Nanobody design review: a DUF7674 domain-containing protein

The target is a DUF7674 domain-containing protein from Chryseobacterium.

Target sequence: MTRTYIINQIDAVFDLLVSDSSYLKKKWSKYYNTEYKDNCERLLYFDMMAISAFIIKLFQKKKSKALQSFFDKVEIILNDADSEVKNLILAGLIEGIQQICPYKKIDMRYEFDTWLSPLTKKHWDKLTGFYKFD

Starting nanobody sequence: EVQLLESGGGEVQPGGSLRLSCAASGFTGPVLLMSWYRQAPGKQREWVSHIKGSGSTAYAESVKGRFTISRDNAKNTLYLQMSSLRAEDTAVYYCARLYLTEDGVPPVWGQGTLVTVKP

Folding the sequences together gives this model.
Amino acid sequence: MTRTYIINQIDAVFDLLVSDSSYLKKKWSKYYNTEYKDNCERLLYFDMMAISAFIIKLFQKKKSKALQSFFDKVEIILNDADSEVKNLILAGLIEGIQQICPYKKIDMRYEFDTWLSPLTKKHWDKLTGFYKFD
Amino acid sequence: EVQLLESGGGEVQPGGSLRLSCAASGFTGPVLLMSWYRQAPGKQREWVSHIKGSGSTAYAESVKGRFTISRDNAKNTLYLQMSSLRAEDTAVYYCARLYLTEDGVPPVWGQGTLVTVKP
């Protein structure tokens, strides 16, 4: 049985994630208009990788308030979402941020801790276990 | 310029097997996500499987247990081993890669390879 997503529920997740940052809204809108101009199919893991890259950019620019607002929303989603949205956040967004960290010399074990609320931190640490450290 | 070229498609009977390949050429900076998608006639393109830079894999429910994604980093090639093929697996199969660049993580798509499962 092929799984079917309701697109309006997924768009609400993306809208919430970018809602408090003009930077994130602008970058998300540009990405969406570029990637979905001629193709109606949503590529949700690509979408989450794009958001992950935007978050890394905010980190590099030391935009702590924007990062805190973003991760506050991640915590809300993780507490309230069904299993499919939760998986998109964990396997898409969180793992996406973690995948970029080594290439940007960011230590995923510690450098995001300030912004992570308890449920997000729990999942973040579990996913960090897929990586090896010296 | 990165280019992706799929191969290995063809006609096969139900229950048969095929192995798809996706060879990359050109600039190949850090690869964050490698994926297989498919599109059946008259339908939207759907996700089949991905493998991350970490080596972690995931599969759509419709293909779990029958398809295996893998990669050979030395050959810059992505594979999809398909077994127990069914009529509903008939589609054009596309590979895609997300590369980390200074400007983001743009996707690069292949042109596709046709898999036909016929009685």

Nothing here rests on measurement; every structure and every effect on binding is a computed prediction.

Round 1 tries L33I in the binder's CDR1, with residues numbered sequentially along each chain. The starting design cannot be placed reliably on the target, so what L33 or any of its other residues touches is unknown. Benchmarked against the start, the L33I variant ranks about equally for predicted binding. I33 rests against target F46, but this brings no evident gain, and the start remains the working design.

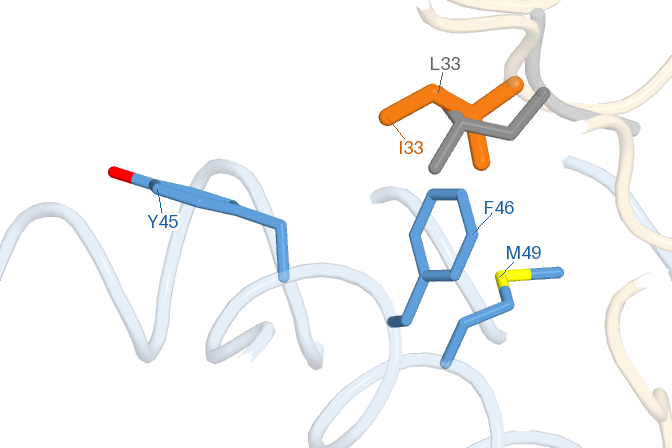
Binder swap L33I beside target Y45, F46 and M49, with the old side chain in gray, the new one in orange and target residues in blue. Throughout, dashed lines are the polar contacts of just the one model drawn; a bond that most other predictions lack is treated as absent in the text.

Round 2 shortens an acidic side chain in CDR3 with E102D. All told, the variant is predicted to bind about as strongly as the working design, and it is not kept. D102 only grazes target K57, so the opposite charges probably contribute little.

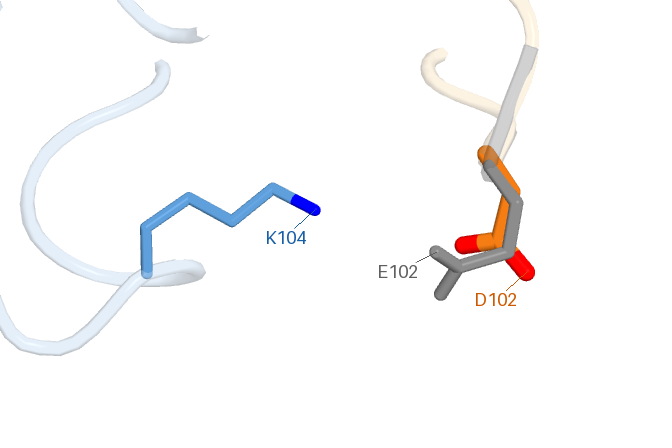
Binder swap E102D, shown with target K104.

Round 3 swaps a CDR3 leucine for the much larger tryptophan, L100W. The variant's modelled grip on the target loosens. No dependable pose emerges, so poor accommodation of the bulky ring is only a possible cause. L100 stays.

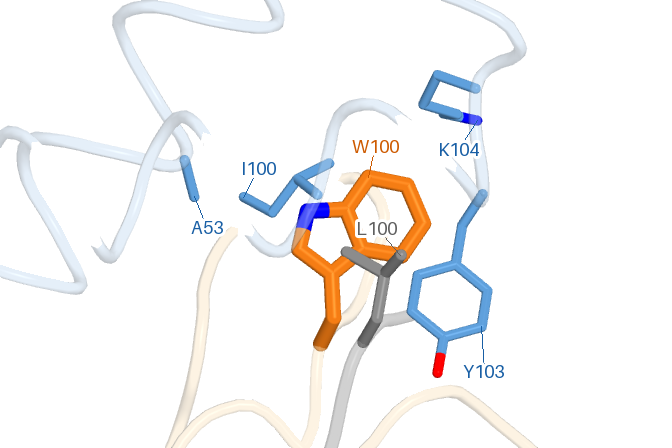
Binder swap L100W, shown with target A53, I100, Y103 and K104.

Round 4 returns to the CDR3 glutamate with E102Y, trading its charge for an aromatic ring. Engagement with the target is predicted to fade, and the swap is dropped. The placement of Y102 is uncertain. Since aspartate is tolerated here, the position may prefer an acidic or less bulky side chain.

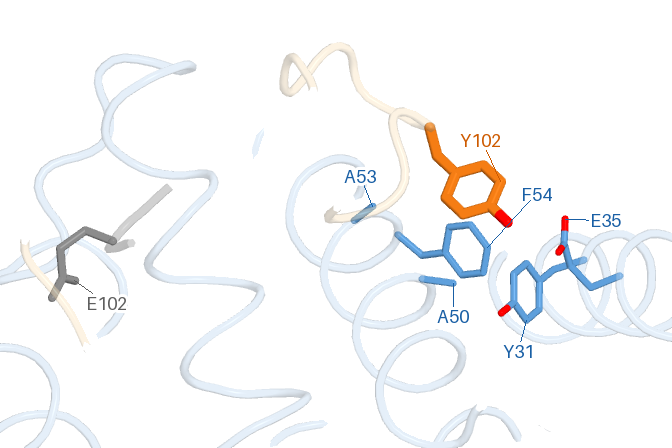
Binder swap E102Y, with the old binder laid onto the new pose near target Y31, E35, A50, A53 and F54.

Round 5 exchanges one small polar residue for another in CDR2, S56N. Set against the working design, the variant ranks about level for computed binding. Its position on the target remains unresolved, and S56 is retained.

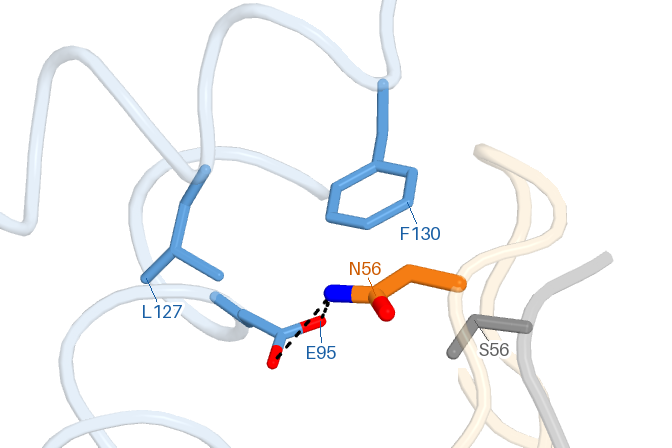
Binder swap S56N, shown with target E95, L127 and F130.

Round 6 puts a negative charge at the end of CDR1 with S35D. Overall, the variant is expected to bind more weakly, and it is set aside. There are no trustworthy contacts to explain the loss, though aspartate is generally harder to bury than serine.

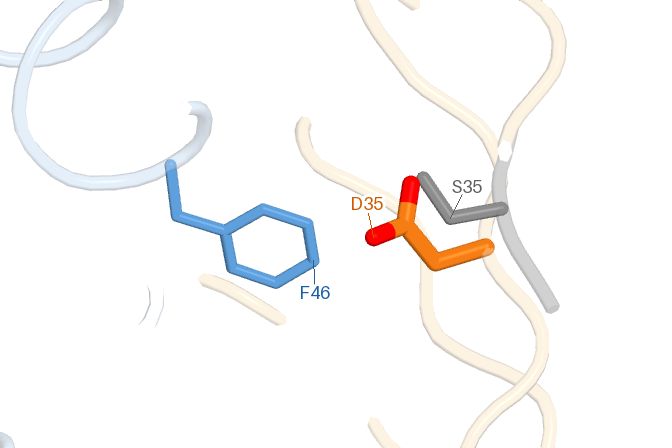
Binder swap S35D, shown with target F46.

Round 7 removes a hydrophobic side chain from CDR3 with L98G. The predicted grip slackens, so L98 stays. The model again cannot place the binder with confidence. Glycine gives up nonpolar surface and makes the backbone more flexible, and either could be the cost.

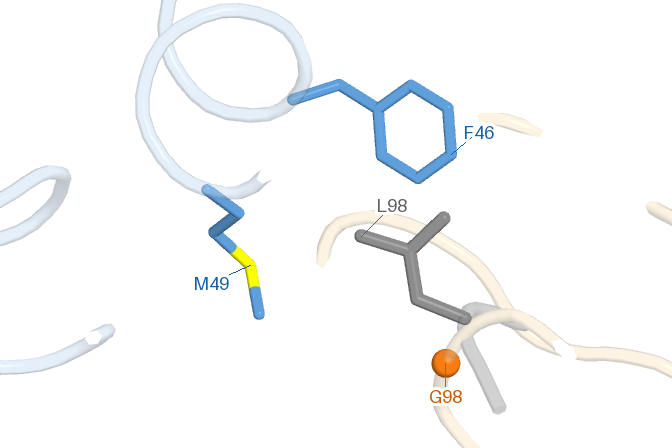
Binder swap L98G, shown with target F46 and M49.

Round 8 tries P107L, replacing a rigid CDR3 proline with a larger aliphatic residue. Computed engagement remains about steady. The variant has no settled pose to interpret, and the swap is not carried forward.

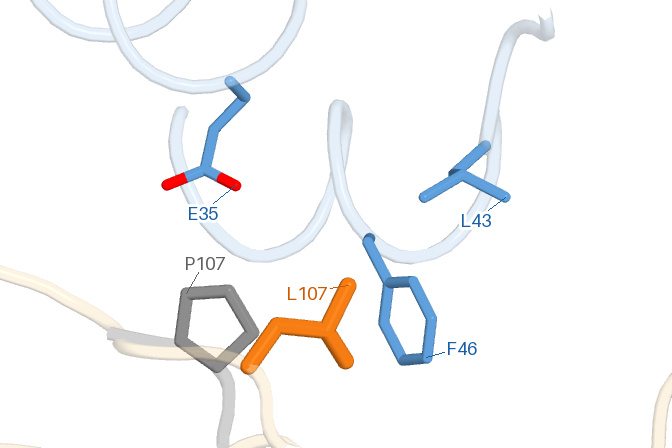
Binder swap P107L, shown with target E35, L43 and F46.

Round 9 strips the side chain from a CDR1 leucine with L32G. Compared with the working design, still the starting sequence, the variant ranks lower for predicted binding and is discarded. Its contacts are unknown, but lost hydrophobic packing or a floppier loop would be plausible reasons.

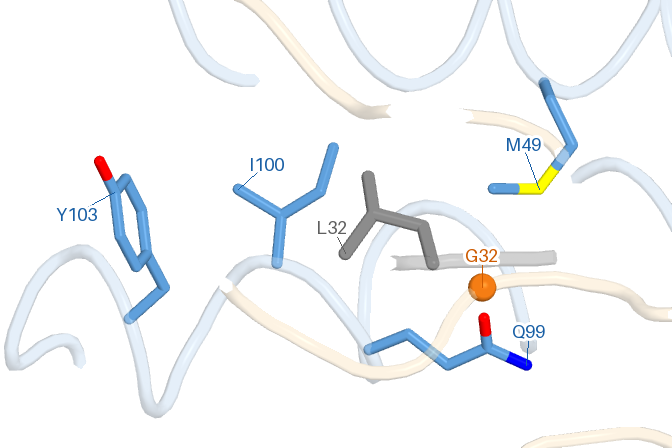
Binder swap L32G, shown with target M49, Q99, I100 and Y103.

Round 10 tries K52R in CDR2, keeping the positive charge of a lysine whose partners are undetermined. All told, the variant is predicted to bind more strongly, and it becomes the working design. The binder now has a credible pose. R52 hydrogen bonds to the backbone of target A91 and G92, lies against target E95 and Q99, and also hydrogen bonds to that glutamine. Arginine's broad guanidinium group can donate hydrogen bonds in several directions, which probably helps anchor CDR2 on this helix.

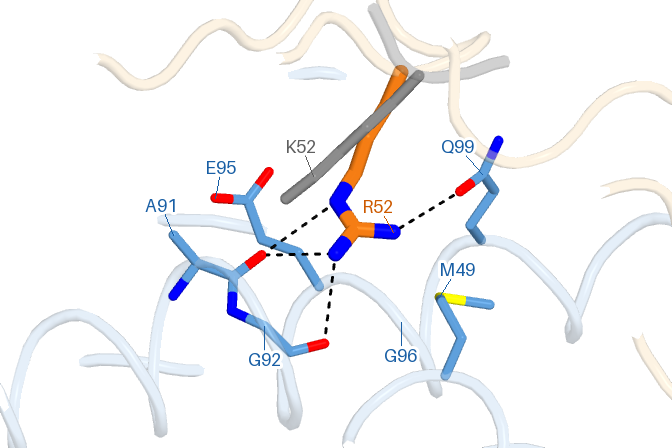
Binder swap K52R, shown with target M49, A91, G92, E95, G96 and Q99.

Round 11 tries L33F, at a CDR1 leucine that sits against target F46 in the working design. The modelled grip loosens sharply, and the swap is rejected. The binder can no longer be placed reliably, which suggests that the space beside target F46 does not accommodate a larger, rigid ring.

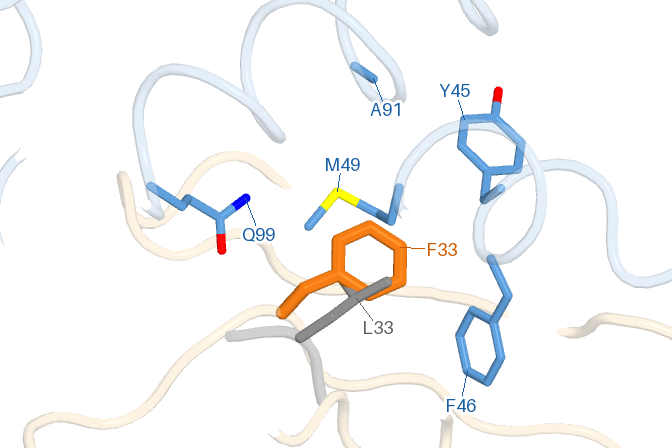
Binder swap L33F, shown with target Y45, F46, M49, A91 and Q99.

Round 12 tries P107A in CDR3, where the proline also leans on target F46. Predicted engagement intensifies greatly, and P107A joins K52R in the working design. A107 meets the same phenylalanine, so the contacts alone do not explain the gain. A small side chain without proline's backbone constraint may let the loop settle more comfortably. Leucine brings no gain here in round 8, but that variant lacks K52R, so size may not be the whole difference.

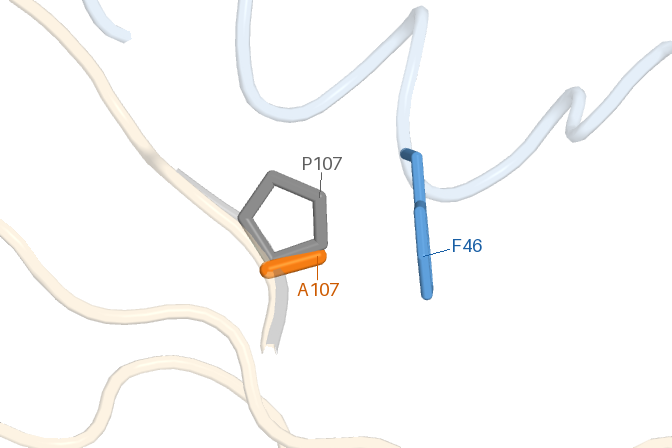
Binder swap P107A, shown with target F46.

Round 13 tries G55Q, adding a long polar side chain to a CDR2 glycine that just brushes target F130. Benchmarked against the working design, the variant ranks lower for predicted binding, so G55 stays. Q55 finds no consistent partner on the target. The loop may need a backbone turn that glycine adopts more easily.

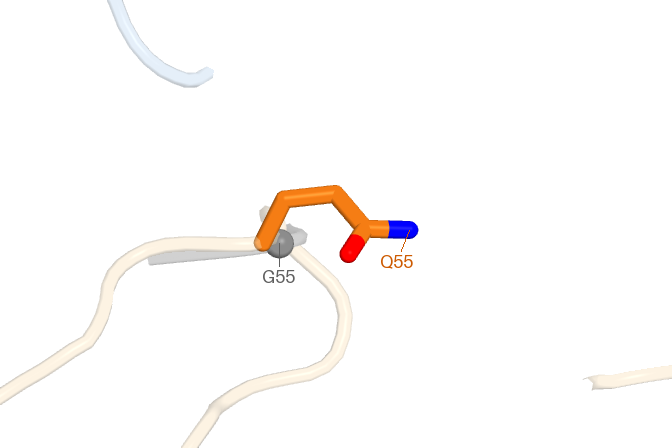
Binder swap G55Q, with no target residue near enough to be drawn.

Round 14 tries R52K, restoring the original lysine with A107 now in place. In the working design, R52 hydrogen bonds to the backbone of target A91 and G92 and rests on target E95. The variant is expected to bind far more weakly, and arginine is kept. K52 holds the bond to target A91, lies against target E95 and Q99, and even forms a salt bridge with that glutamate, but it loses the bond to target G92. Spanning both backbone sites appears to matter more than positive charge alone.

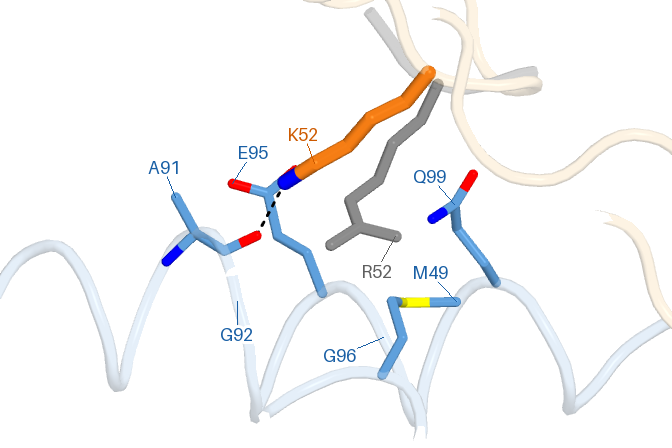
Binder swap R52K, shown with target M49, A91, G92, E95, G96 and Q99.

Round 15 repeats L33I, this time alongside K52R and P107A, where the leucine lightly touches target Y45, F46 and M49. The computed grip weakens greatly, and L33 stays. I33 presses on target M49 alone. Elsewhere, binder R52 gains a salt bridge with target E95, while binder V105 loses its packing against target A50. Isoleucine branches closer to the backbone and may shift the binder enough to disturb CDR3. The same swap is neutral in round 1, perhaps because the starting design has no well-defined fit to disrupt.

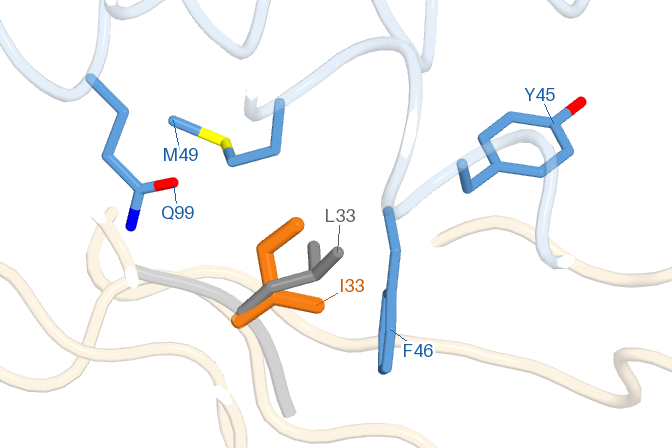
Binder swap L33I, shown with target Y45, F46, M49 and Q99.

Round 16 tries A58R in CDR2, where the alanine makes only glancing contact with target A91. Engagement is predicted to intensify, and the swap is carried forward. R58 packs against target A91 and forms a salt bridge with target E95, and binder R52 gains a salt bridge to the same glutamate. The long side chain probably helps both by covering the small nonpolar residue and by bringing a second positive charge to the acidic one.

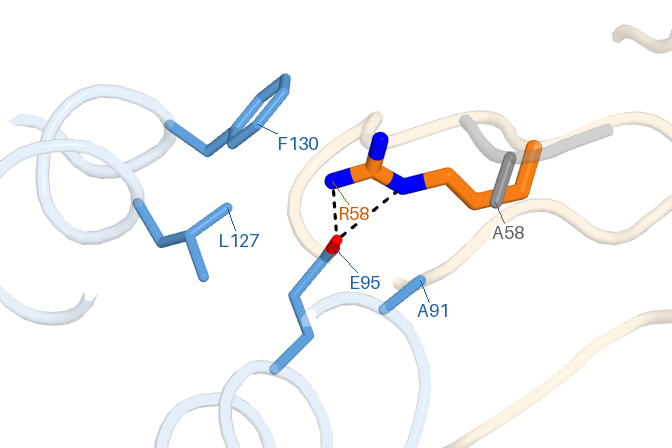
Binder swap A58R, shown with target A91, E95, L127 and F130.

The best design overall carries K52R, A58R and P107A. It ranks far above the start for predicted binding, and its interface is modelled with confidence.

Final nanobody sequence: EVQLLESGGGEVQPGGSLRLSCAASGFTGPVLLMSWYRQAPGKQREWVSHIRGSGSTRYAESVKGRFTISRDNAKNTLYLQMSSLRAEDTAVYYCARLYLTEDGVPAVWGQGTLVTVKP

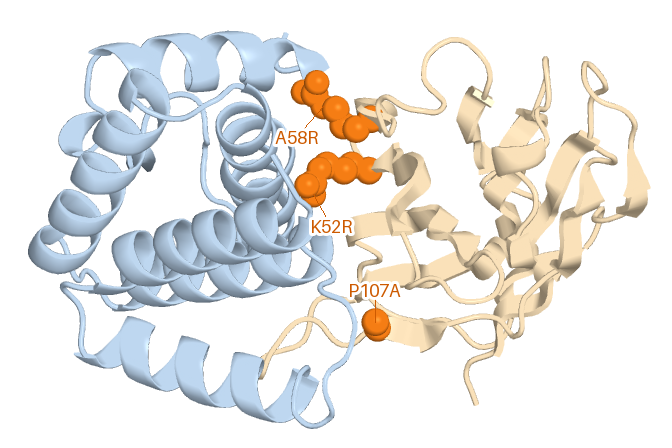
The whole final complex, with the target in pale blue, the binder in pale orange and the side chains that differ from the start as orange spheres.

The predictions favor a binder that meets this mostly helical site with a polar CDR2 and a broad hydrophobic surface. On the polar side, they favor arginine at binder position 52, bonding to the backbone of target A91 and G92, and another at 58, with both pairing with target E95. In the final model, binder S56 also hydrogen bonds to target E95, and the backbone of binder G53 to target Q99.

On the hydrophobic side, target F46 is the hub, contacted by binder L33, Y37, L98, A107 and W109. Among the residues tried, the predictions prefer alanine at binder position 107 and leucine at 32, 33, 98 and 100. Binder L32 and L100 cover target I100 and Y103, while binder V105 covers target M49 and A50. The framework also takes part, with binder W47 against target Y45 and binder R45 in a salt bridge with target E41, though no swap tests these contacts.

The predictions argue most strongly against lysine at binder position 52 and, once the pose is established, phenylalanine or isoleucine at 33. They also disfavor glycine at 32 or 98, aspartate at 35, glutamine in place of glycine at 55, tryptophan at 100 and tyrosine at 102. A salt bridge to target E95 is not enough by itself: the favored design makes it while keeping both backbone bonds from binder R52 and the hydrophobic packing of CDR3.